Client: A phenylalanine sits among the lysines and arginines on the strands of this site. It belongs to the single-stranded DNA-binding protein of Staphylococcus epidermidis, and the starting design against it is a 66-residue minibinder.

Target: MLNKIVIVGRMTKDAQIYEKEDNKIATFCVATERNYKDDNNEISTDYLLCKAFGKTATNIEKYTSQGTLVGITGQMRSRKYEKEGQTHFVTELYVETIKFMSPKNKNNETPSDNQFENNTYQPDDLEIIHI

Starting binder: SISMAEFIADYMLHQAKKRLNPEQRAIFAKEIKKFYEKHKDDDINDDEAGDFVNDFELLIDTLANQ

Predicted complex (target, then binder):
């Protein structure tokens, strides 16, 4: 069966990294804008939860931060649970490939230690997504 | 280094502590132990790891909403 997603979007915050020895999981959110304006003359943004493992997770930690433009391919995976008679779906993008389409840090013209402070300032996953 | 099975088990127990009370965590830990004993010698690839993680996230969601 077919299950493939391709998106271009921006990291909403630095990825959350869980690692132990040589193993790593990256959890992050990508914001992608619609190609049209809504009834209020505003562009809607879709927020996509992503997970990556192993070397892909290492590269995400190394080359991305809040605001980095990325191109992502992967598969959508979901789970369904019941809460008080209501069905709830959680759907996540499991990353297969990633392309880093903008620099992690600001322009190299002004190298500064402050750059990675900006990249790590707001690493908070639960407040990005409202259920 | 640790196996992928041990890593997944550690990761999922860490996630469970964020959302489950002690009784729910005990139920979850039993399932994690079964998983570890079954897979500790397996070469788990990234697709399989993703499947296991998603299945355990479902169990956490289910337990947290009981």

How do they meet?

Consultant: Every structure and outcome here is computed, so better and worse reflect predictions rather than measured affinity. That phenylalanine is the target's F53. The binder's third helix runs across it and along target R77, R79 and Y81, while its opening loop and first helix meet the target stretch from Y18 to I25. Each trial alters the incumbent, the best binder so far.

Client: What happens with G50->M + N65->Y?

Consultant: Computed binding goes down. In the starting binder's third helix, G50 grazes target F53, R77 and Y94, and N65 rests against target Y81 and K83. With both swaps, the binder cannot be placed reliably, so there are no new contacts to interpret and neither swap can be blamed alone. The start remains the incumbent.

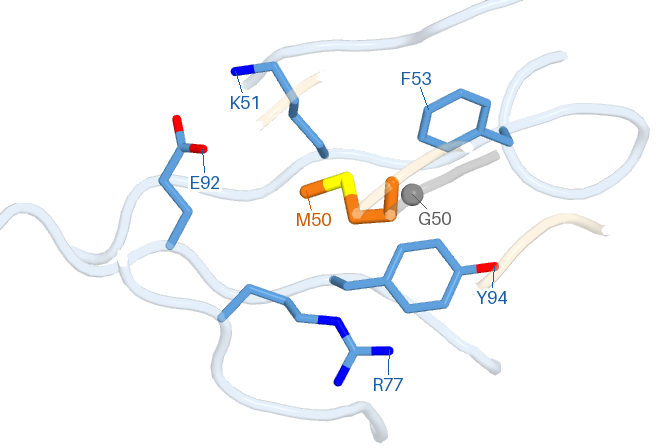
G50->M is shown with the old residue gray, the new one orange, and target K51, F53, R77, E92 and Y94 blue. Throughout, dashed lines are the polar contacts of just the one model drawn; the discussion ignores those that don't recur across predictions.

Client: And S1->G, in the opening loop?

Consultant: Computed binding holds steady, and serine stays. Either residue hydrogen-bonds to target E21 through its backbone, which probably explains why the side chain matters little.

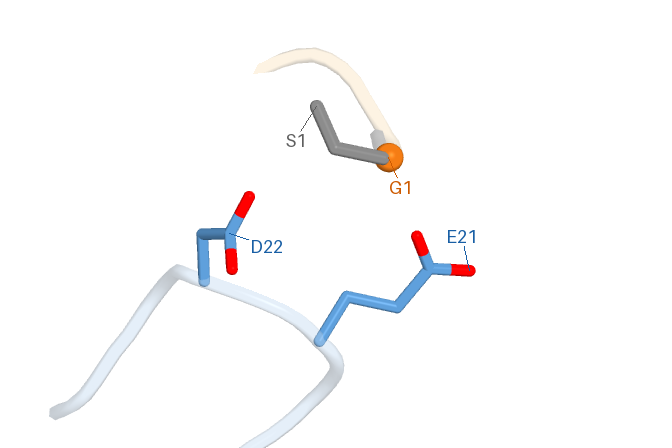
S1->G appears beside target E21 and D22.

Client: How does D61->E fare in the third helix?

Consultant: It outperforms the incumbent in silico and is carried forward. Aspartate already forms a salt bridge with target R79 and touches target Y81. Glutamate keeps both contacts and also lies against R79, suggesting that its extra methylene gives a closer fit with the same charge. The gain comes even though binder E57 loses its own bridge to that arginine.

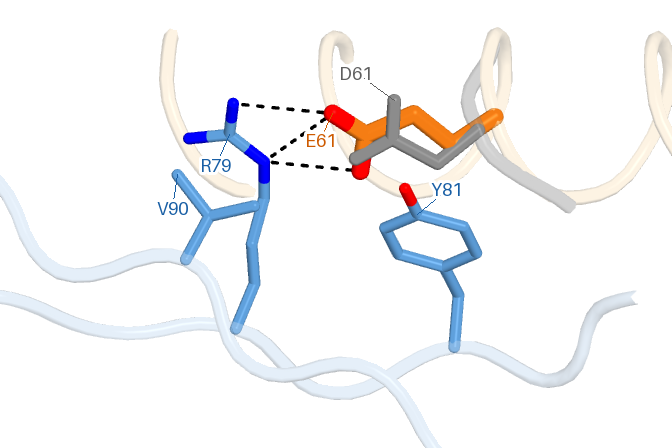
D61->E is drawn with target R79, Y81 and V90.

Client: What about A49->M, earlier in that helix?

Consultant: The two designs are level in silico, so alanine is retained. Methionine touches target F53 just as alanine does, and its longer side chain finds no additional partner.

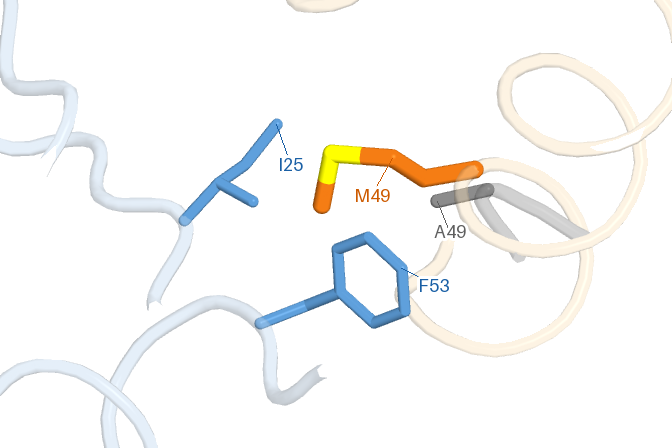
A49->M is shown near target I25 and F53.

Client: What does D47->N do?

Consultant: Computed binding is about the same. This third-helix residue keeps its backbone hydrogen bond to target R77. Removing the charge costs the salt bridge to R77 but also ends a close approach to the like-charged target E96, so the effects may cancel. The incumbent keeps aspartate.

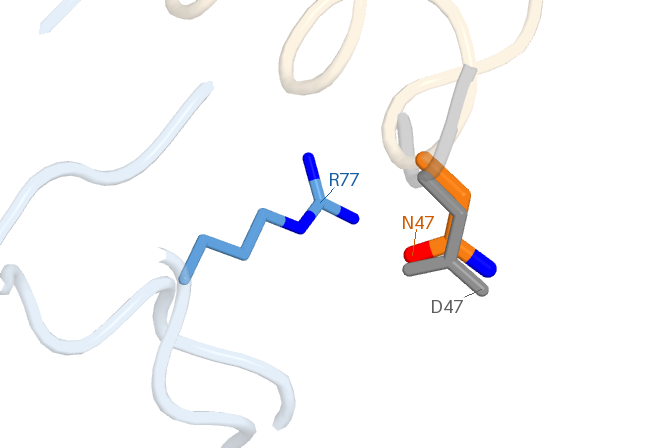
D47->N appears with target R77.

Client: How does the trial of V53->I + E57->D turn out?

Consultant: Computed binding goes down sharply, and both swaps are dropped. In the incumbent's third helix, V53 sits against target K51 and F53, and E57 against target R79. The variant has no dependable predicted placement. Isoleucine might crowd a snug spot, or aspartate might fall short of its partner, but this trial cannot separate those possibilities.

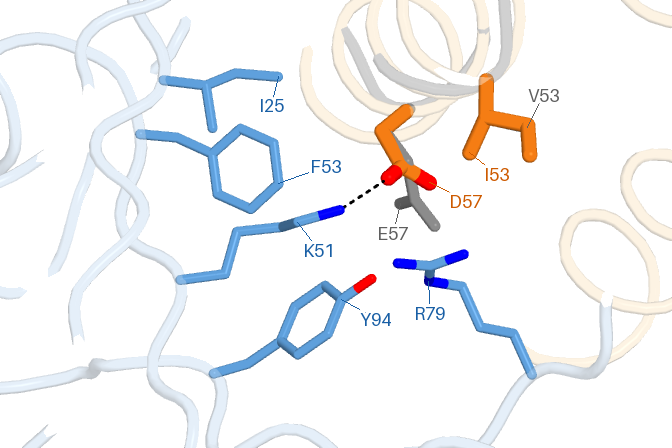
V53->I + E57->D is shown with target I25, K51, F53, R79 and Y94, the old binder laid onto the new pose.

Client: And L58->G, in the same helix?

Consultant: Computed binding goes up, making this the incumbent. Leucine leans on target R79 and Y81, whereas glycine only skims those residues and K80. Around it, binder T62 gains a hydrogen bond to the backbone of target E82, binder E57 a salt bridge to target K51, and binder N54 a contact with target Y94. Glycine usually destabilizes a helix, but here removing bulk may let the neighbors settle closer.

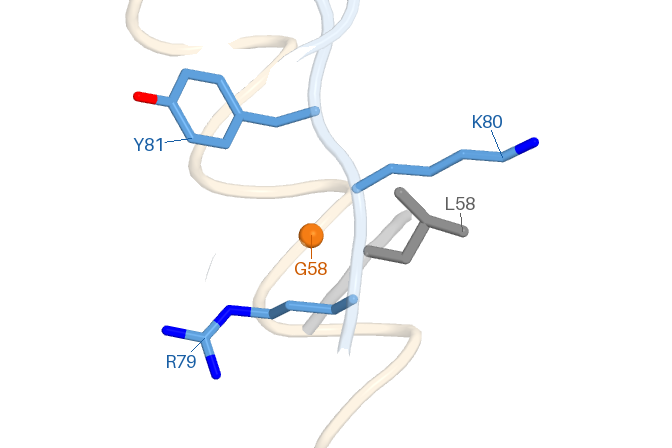
L58->G is drawn beside target R79, K80 and Y81.

Client: What comes of Y11->F + G50->F?

Consultant: The pair outperforms the incumbent in silico, and both swaps are kept. In the first helix, position 11 loses its hydroxyl but still touches target Y18 and I25. At position 50, where glycine hardly reaches the target, phenylalanine nestles among target K51, F53, R77, E92, L93 and Y94. Aromatic neighbors and the long carbon stems of charged residues make good surroundings for a ring. That suggests binder F50 contributes most, although neither swap is tested alone.

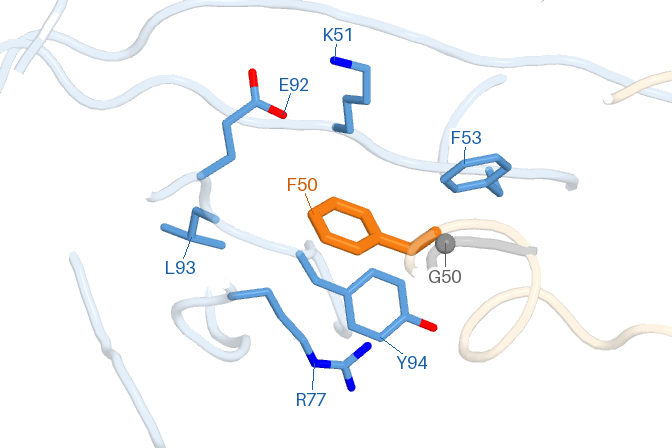
G50->F is shown among target K51, F53, R77, E92, L93 and Y94.

Client: What is the result of D46->Y, early in the third helix?

Consultant: It ties with the incumbent in silico and is not adopted. Tyrosine keeps aspartate's contact with target F53 and adds target G54. Meanwhile binder V53 loses touch with target F53, and binder E57 loses its salt bridges to target K51 and R79, possibly offsetting any benefit.

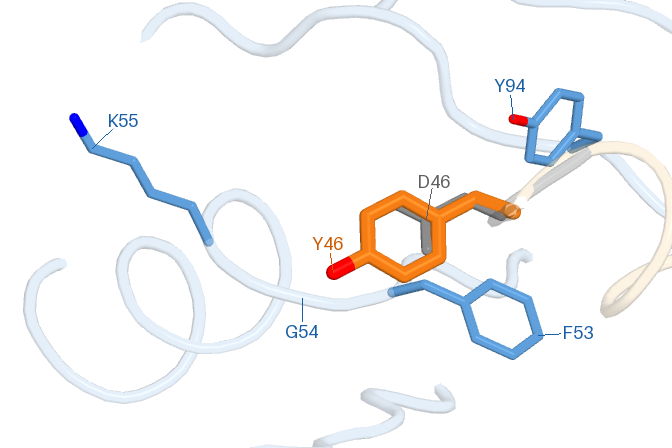
D46->Y appears with target F53, G54, K55 and Y94.

Client: And D42->E?

Consultant: Computed binding is essentially unchanged, so aspartate stays. This binder loop position makes no lasting contact with the target as either acid.

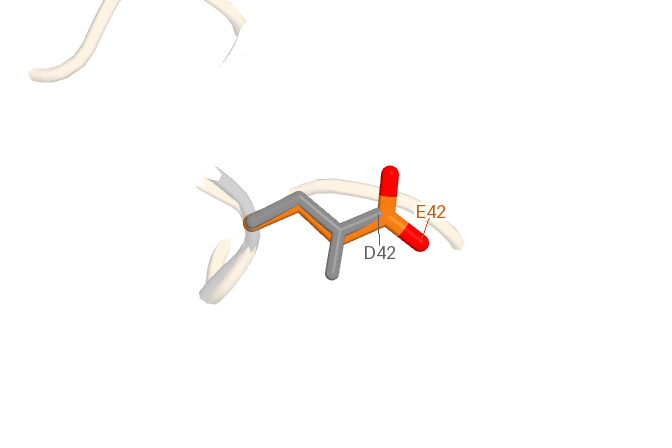
D42->E is shown with no target residue close enough to draw.

Client: How does D46->M compare?

Consultant: It underperforms in silico and is discarded. Methionine touches target F53, as aspartate does. Farther away, some contacts appear and others vanish, including the backbone hydrogen bond from binder I2 to target N23. The contacts offer no clear explanation, and lost charge alone is an unlikely one, since tyrosine is tolerated here.

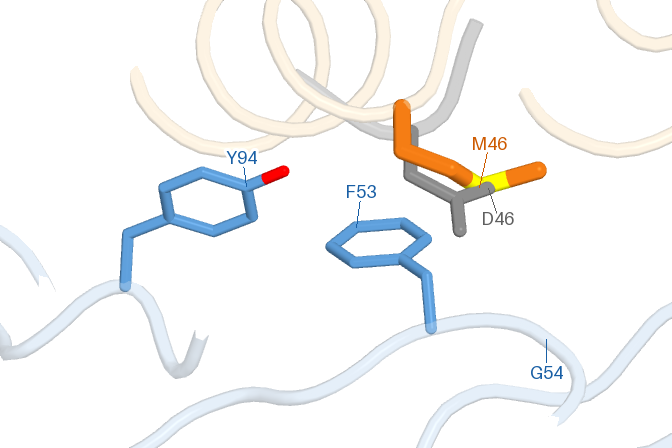
D46->M is drawn near target F53, G54 and Y94.

Client: What about H14->M, in the first helix?

Consultant: There is no real shift in computed binding, and histidine remains. Both side chains rest against target Y18, which seems to accept either a ring or a flexible chain from this position.

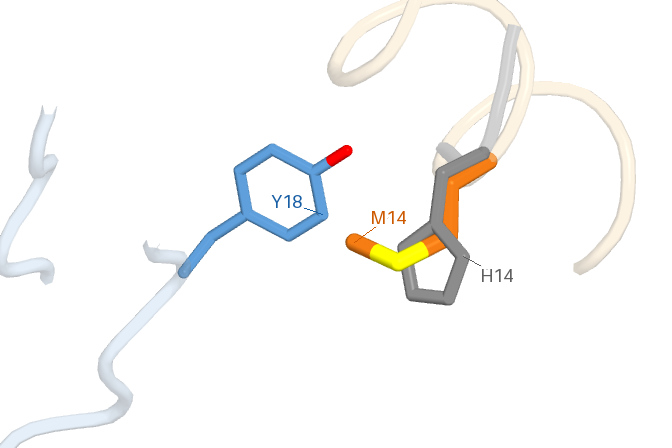
H14->M appears beside target Y18.

Client: What does the trial of R19->K show?

Consultant: Computed binding stays where it is. This first-helix arginine only brushes target L126 and E127, and lysine has no persistent partner, so there is apparently little to lose. The swap is not kept.

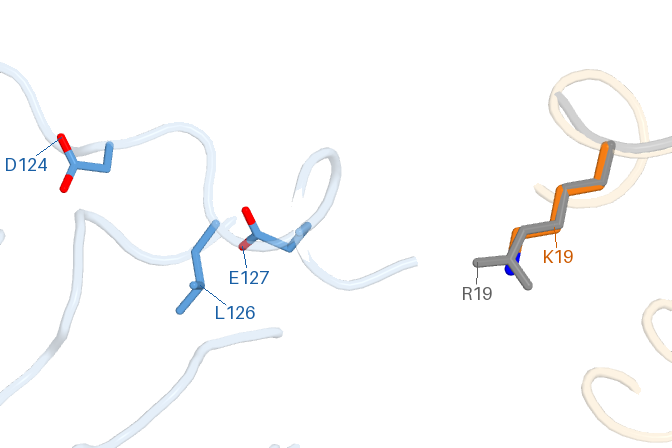
R19->K is shown with target D124, L126 and E127.

Client: And F7->V, also in the first helix?

Consultant: It underperforms in silico by a wide margin, so phenylalanine stays. The ring spreads across target Y18, E19, K20, N23, K24 and I25, while valine reaches only N23. Binder I2 also loses its backbone hydrogen bonds to target E21 and N23, and binder H14 parts from target Y18. The ring probably anchors this whole end of the interface, a job for which valine seems too short.

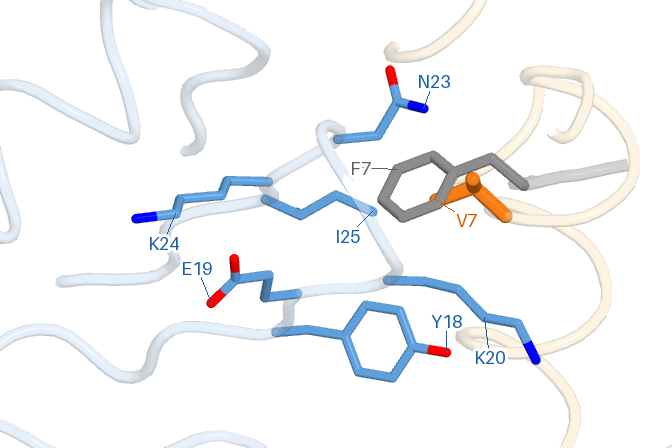
F7->V is drawn with target Y18, E19, K20, N23, K24 and I25.

Client: Which design comes out best overall?

Consultant: The one carrying Y11->F + G50->F + L58->G + D61->E. It far outperforms the start in silico, and its interface is predicted with confidence.

Final binder: SISMAEFIADFMLHQAKKRLNPEQRAIFAKEIKKFYEKHKDDDINDDEAFDFVNDFEGLIETLANQ

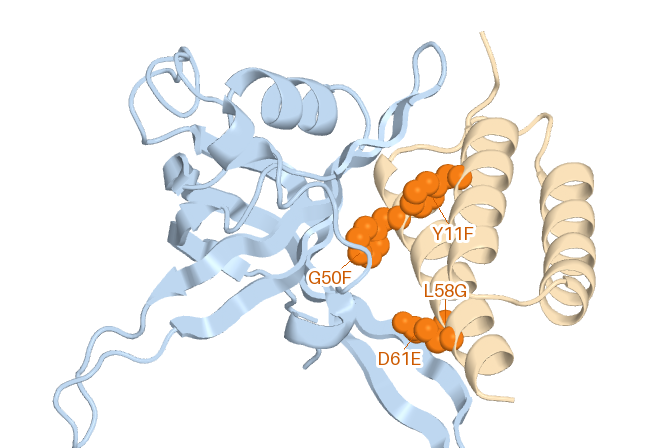
The final complex is shown with the target pale blue, the binder pale orange, and the side chains that differ from the start as orange spheres.

Client: So what does this target want from a binder?

Consultant: The predictions favor an aromatic ring at each of two patches. Binder F7 covers the target stretch from Y18 to I25, supported by binder F11 and backbone hydrogen bonds from the opening loop. Binder F50 fills the space beside target F53, R77 and Y94, though its benefit is seen only together with F11.

Along the third helix, the favored design meets positive charges with acids: binder D47 and D51 pair with target R77, binder E57 with target K51 and R79, and binder E61 with target R79. The longer glutamate is preferred at 61, while the charge at 47 appears dispensable. At 58, glycine does better than leucine, so more side-chain contact is not always an advantage.

The swaps tried at binder positions 1, 14, 19, 42 and 49 make little difference. The predictions argue against methionine at 46, against the pair G50->M + N65->Y, and most strongly against V53->I + E57->D or shrinking binder F7 to valine.